Scientist: The target is the small subunit of 3-isopropylmalate dehydratase from Oceanobacillus iheyensis, an enzyme of leucine biosynthesis.

Its sequence is: MEPLEFHSGKVCPLNRANVDTDQIIPKQFLKRIERTGFGQFLFFHWRFNDDGTERSDFVLNDPDYKGSSILVAGDNFGCGSSREHAPWALADYGFKVIIAPDFADIFYNNALKNGILVIKMDEQQVKSWMQKAVDGLTLDVDLKQQTIQASDGTITSFDITPYQREKLINGWDDIALTLLKEEKIAAYESAN

The starting design, a 63-residue minibinder, is: DEEEERRLHARLDVLLEQTDEEDEAHRAGRITYAEHLRRAEAIFAQIRSVRQQLRAILRRRAQ

The two are predicted to dock like this:
């Protein structure tokens, strides 16, 4: 998994609550094994007309938000199901950070397992960033400092567990974390 | 390879249906969040393995 210590990116504002995993990645695509990633199917029914052309009324298709790597969304993001395909699609599309007032618990865990930084942020701050994103908003997310610096100069802190923080900063998978714990135990024992 | 590929696709279908069943069990209150998380993790570990094997078959065919 790629290390994530600091990320600077443009915000895409998805001003919707209760975005569920069927909306993130429709069930019909879950059986696919092609080498192309799931990002082409992200929000498929919101992104595309029946003829395969992009829908102009969906935020991801707006030229102002193309290339965004930070998604700011409404409450209860990722509800519905346990499918890991949802974070796979988000990551493959290019999102590194997702900010919302809250996340469905199983989606939160699945996103972290797949190297997406998911940040719970109070609803007032989320609404503020969605409004500012209309005129262009970049967020500098510093995992070591646990801060977000907005392009308007404001700085906000966020919470993340030490376990999640170390995993993301170092790009550790579960095997690497197990070995690190064994090394710490061995070091303690040899000092005695 | 064609027989193994067909078997792996059938396995993938079963595993995906199992995820739907476990999601519904949790939604209906029949299992706890902690139990749902454990079951989902186990099922998705198998899904990832099946997908890896299918991709390996496709790589051999492309050579």

Where does it sit?

Colleague: Its two helices lie across target residues Lys27 to Phe38, Ser81 to Trp88, and Asp105 to Lys113. These loops and helices mix charged and hydrophobic side chains. All the structures and outcomes here are computed predictions, untested by experiment.

Scientist: Let's compare each mutant with the best design so far, the parent. What does binder Leu16 to Phe do?

Colleague: It ranks worse. Leu16, in the first helix, rests against target Leu30 and Lys31. The mutant has no reliable placement on the target, so I can only infer that a larger, rigid ring fits there less well.

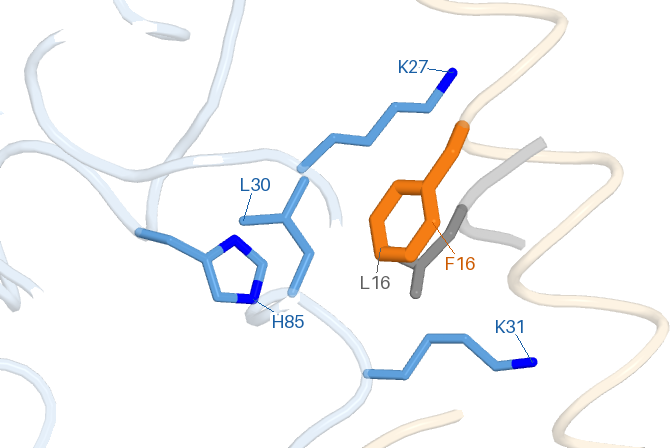
Binder Leu16 to Phe near target Lys27, Leu30, Lys31 and His85, with the old side chain gray, the new one orange and target residues blue. Throughout, dashed lines are the polar contacts of just the one model drawn; the text follows the consensus of the predictions, so the two can differ.

Scientist: And binder Arg55 to Pro, in the second helix?

Colleague: That is a far poorer predicted binder. Arg55 only grazes target Ile33, yet the mutant cannot be positioned with confidence. Proline lacks the backbone NH needed for helical hydrogen bonding, so it probably distorts the helix.

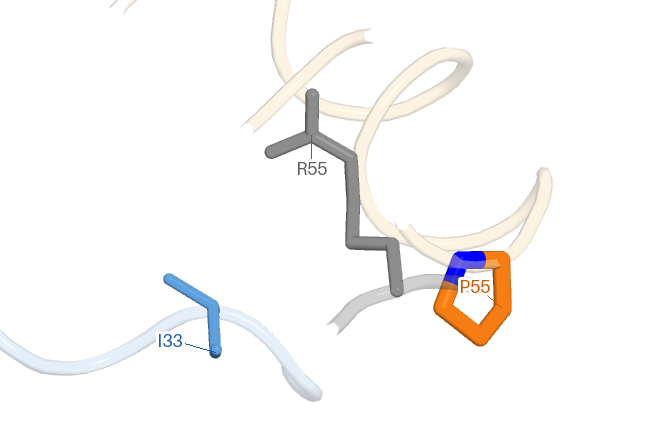
Binder Arg55 to Pro beside target Ile33.

Scientist: What about binder Leu12 to Met, in the first helix?

Colleague: The ranking hardly moves, so leucine stays. Leu12 lies against target Lys31, while the more flexible methionine makes no lasting contact. That bit of packing seems to contribute little.

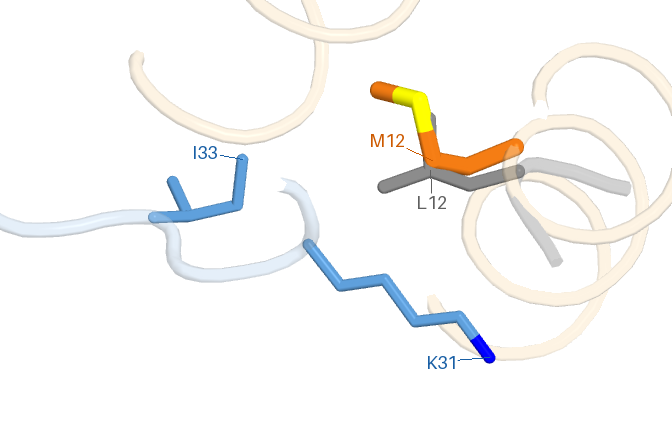
Binder Leu12 to Met with target Lys31 and Ile33.

Scientist: How does binder Asp20 to Ser fare, further along that helix?

Colleague: The modelled interaction gets much weaker. Asp20 forms a salt bridge with target Lys27, and with serine the binder's placement is uncertain. A short, neutral side chain presumably cannot replace a negative charge facing this basic patch.

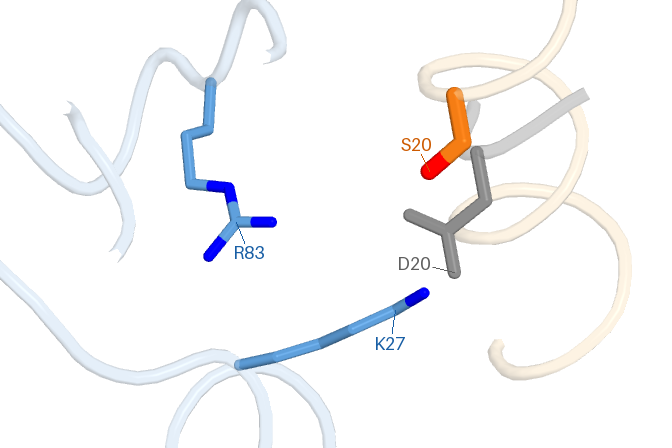
Binder Asp20 to Ser with target Lys27 and Arg83.

Scientist: And binder Asp23 to Glu, also in the first helix?

Colleague: It ranks far worse. Asp23 nestles against target Ser81 and Ser82, hydrogen bonding to both the backbone and side chain of Ser82. The mutant yields no trustworthy arrangement. Glutamate keeps the charge but adds a methylene, which suggests that these bonds need aspartate's exact reach.

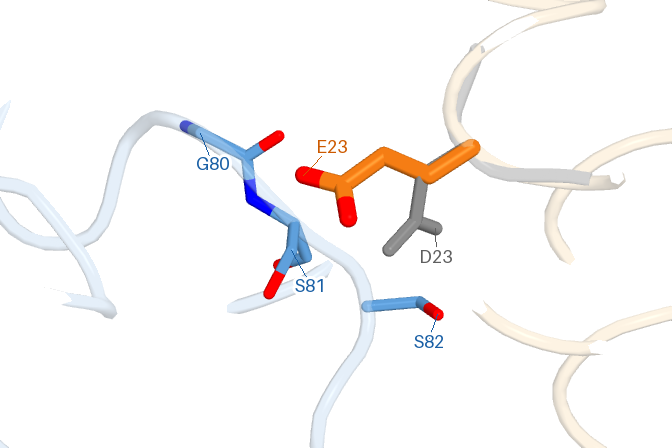
Binder Asp23 to Glu, laid onto the parent's pose, with target Gly80, Ser81 and Ser82.

Scientist: What happens with binder Leu54 to Tyr?

Colleague: This mutant is expected to be a much weaker binder. Leu54, in the second helix, makes a hydrophobic contact with target Ile33. Tyrosine may be too bulky or too polar there, though the mutant complex is too uncertain to tell.

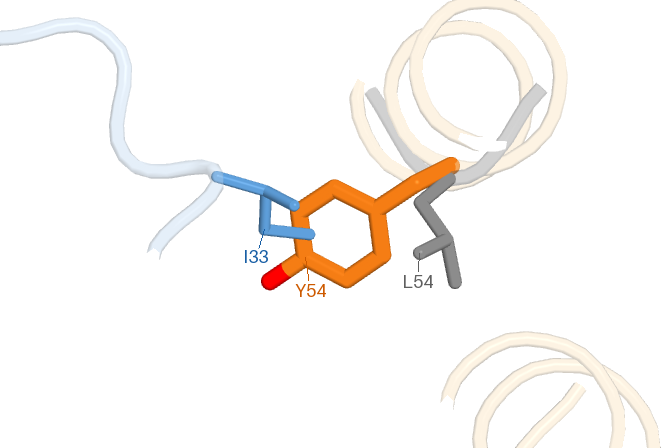
Binder Leu54 to Tyr, laid onto the parent's pose, beside target Ile33.

Scientist: And binder Glu17 to Trp, in the first helix?

Colleague: It is a poorer predicted binder. Glu17 has no consistent partner on the target, and the mutant has no dependable placement, so the contacts don't explain this result.

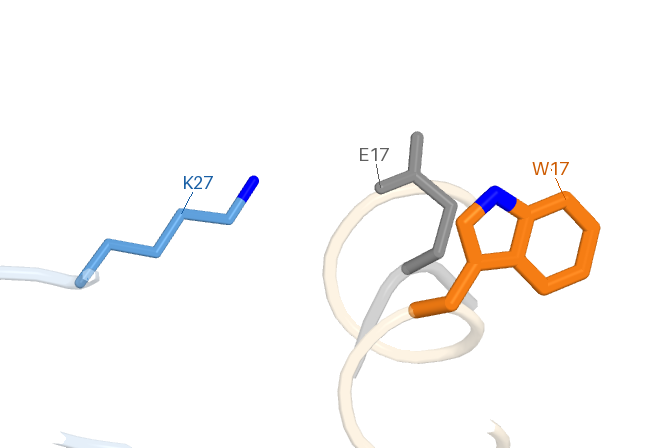
Binder Glu17 to Trp near target Lys27.

Scientist: What does binder Arg59 to Asp do?

Colleague: The modelled interaction gets stronger, and this mutant becomes the parent. Arg59, late in the second helix, puts a positive charge close to target Arg35. Aspartate turns that likely repulsion into a salt bridge.

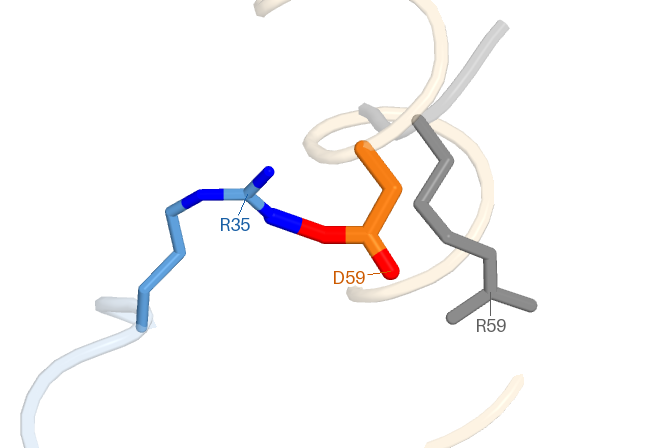
Binder Arg59 to Asp beside target Arg35.

Scientist: How about binder Arg51 to Trp, in the same helix?

Colleague: It ranks worse, so the parent stands. Arg51 lies against target Ile33, Phe38 and Trp88 and hydrogen bonds to the backbone of target Arg32. Tryptophan touches all of these but loses the hydrogen bond.

Elsewhere, binder Ala40 and Phe44 meet target Ile106 as binder Tyr33 leaves it. Binder Asp23 gains packing against target Ser82, and binder Phe44 loses target His85. The large indole may be nudging the interface into a poorer fit.

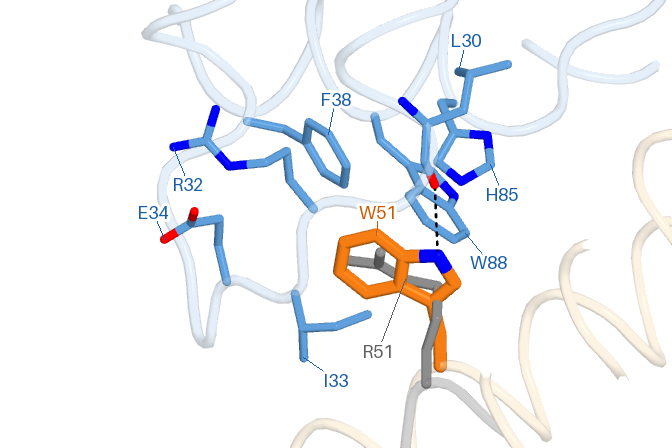
Binder Arg51 to Trp among target Arg32, Ile33, Phe38, His85 and Trp88.

Scientist: And binder Phe44 to Gln?

Colleague: That is a better predicted binder, and Gln44 joins Asp59 in the parent. Phe44, midway along the second helix, contacts target Arg83, Glu84 and His85. Glutamine keeps Arg83 and Glu84 and adds a hydrogen bond to the Glu84 backbone. An amide seems to suit this polar spot well enough to outweigh losing His85, along with binder Tyr33's contact with target Ile106.

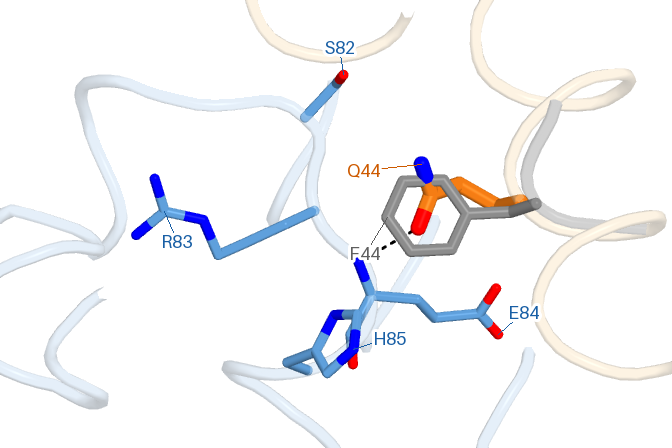
Binder Phe44 to Gln with target Ser82, Arg83, Glu84 and His85.

Scientist: What comes of binder Asp59 to His?

Colleague: It ranks about level, and Asp59 stays. Histidine gives up the salt bridge to target Arg35 and finds no stable partner. Binder Glu41 also loses its bridge to target Lys113, while binder Arg51 gains a hydrogen bond to the target's Glu34 backbone and binder Arg55 settles against target Ile33. Those shifts may offset each other, but removing arginine's repulsion at position 59 probably matters more than making a bridge.

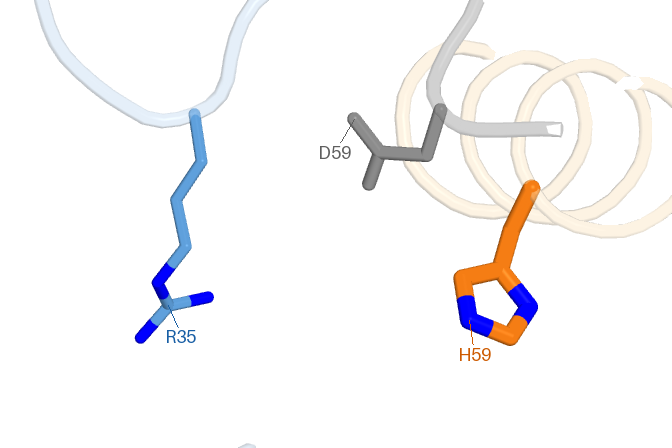
Binder Asp59 to His beside target Arg35.

Scientist: And binder Arg51 to Phe?

Colleague: This one is expected to be a stronger binder, and it is carried forward with Gln44 and Asp59. Phenylalanine loses the hydrogen bond to target Arg32, but keeps target Ile33, Phe38 and Trp88 and adds His85. Binder Arg48 gains a salt bridge with target Asp174, while binder Asp13 loses its packing against target Lys31.

The largely hydrophobic pocket appears to welcome a compact ring. Tryptophan's result suggests a size limit, although its parent has Phe44, so the comparison is imperfect.

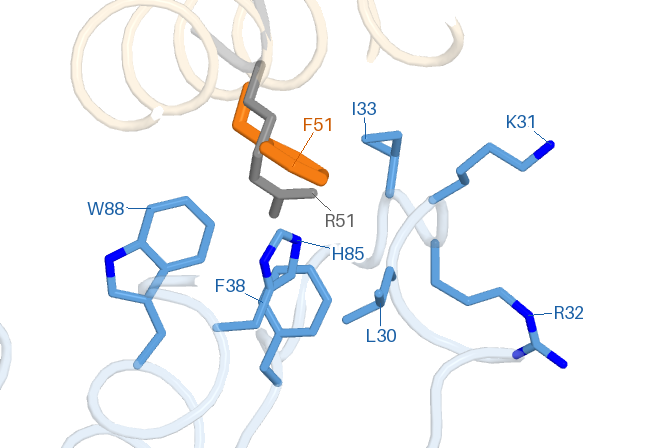
Binder Arg51 to Phe among target Ile33, Phe38, His85 and Trp88.

Scientist: What about binder Ala40 to His, in the second helix?

Colleague: The modelled interaction gets weaker, so alanine stays. Ala40 only brushes target Ser82. Histidine hydrogen bonds to target Ser82 and Asn110 and presses against Ser82 and Ile106. However, binder Gln44 loses target Arg83, and binder Arg48 loses its bridge to target Asp174. Making room for the ring may cost more than its new contacts repay.

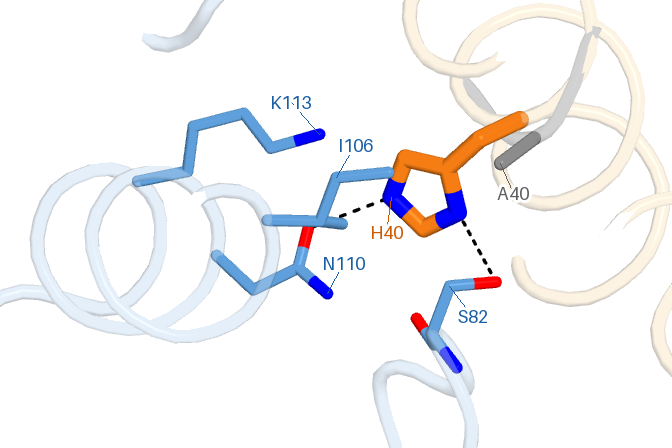
Binder Ala40 to His with target Ser82, Ile106, Asn110 and Lys113.

Scientist: How does binder Gln44 to Asp compare?

Colleague: It ranks far worse, and Gln44 is kept. Aspartate still touches target Glu84, but loses glutamine's backbone hydrogen bond there and its contact with target Arg83. It also sets a negative charge beside Glu84's own. Shorter reach and repulsion probably both contribute.

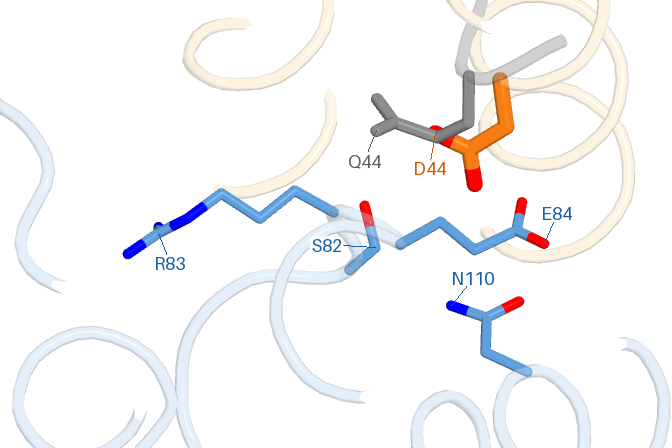
Binder Gln44 to Asp with target Ser82, Arg83, Glu84 and Asn110.

Scientist: And binder His9 to Arg, in the first helix?

Colleague: Predicted binding is essentially unchanged, so His9 remains. Either side chain just skims target Lys31 and Ile33, as befits a peripheral position. Binder Arg48 loses its bridge to target Asp174 at no clear cost, suggesting that this bridge alone is not decisive.

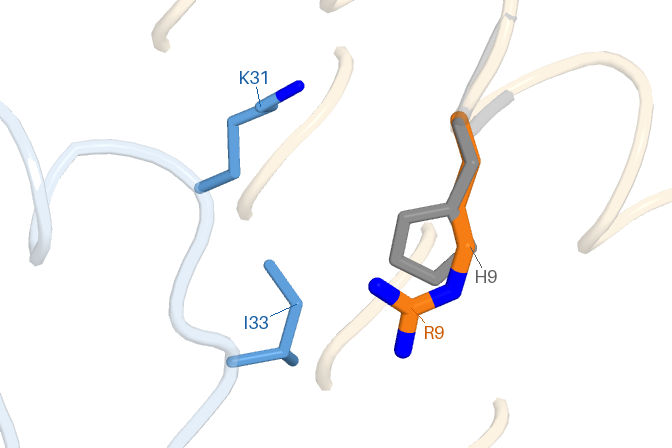
Binder His9 to Arg near target Lys31 and Ile33.

Scientist: Which design ranks best overall?

Colleague: The one combining Arg59 to Asp, Phe44 to Gln and Arg51 to Phe. It ranks far better than the start, and its interface is predicted with confidence.

Its sequence is: DEEEERRLHARLDVLLEQTDEEDEAHRAGRITYAEHLRRAEAIQAQIRSVFQQLRAILDRRAQ

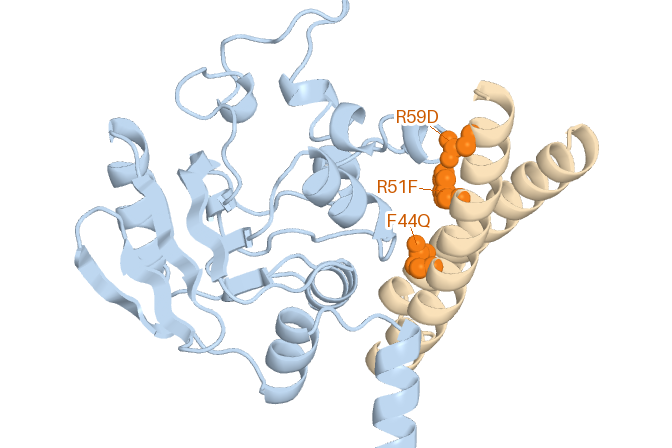
The whole final complex, with the target pale blue, the binder pale orange and the side chains that differ from the start as orange spheres.

Scientist: So what does this target want from a binder?

Colleague: On the binder's second helix, the predictions favor phenylalanine at 51, in the pocket of target Ile33, Phe38, His85 and Trp88, with leucine at 54 also against Ile33. They favor a neutral amide at 44 that reaches the target's Glu84 backbone, a small residue at 40, and aspartate or histidine over arginine at 59. Binder Glu41 and Arg48 add salt bridges, though no replacement tests them directly.

On the first helix, they favor leucine at 16, the short aspartate at 23 for the target's serine loop, and aspartate over serine at 20. The salt bridges of binder Asp20 and Asp59 do not appear in the final model, so those pairings are less certain.

The predictions argue against proline at binder position 55, larger rings at 16, 40 and 54, tryptophan at 17 or 51, and like charges beside target Arg35 or Glu84.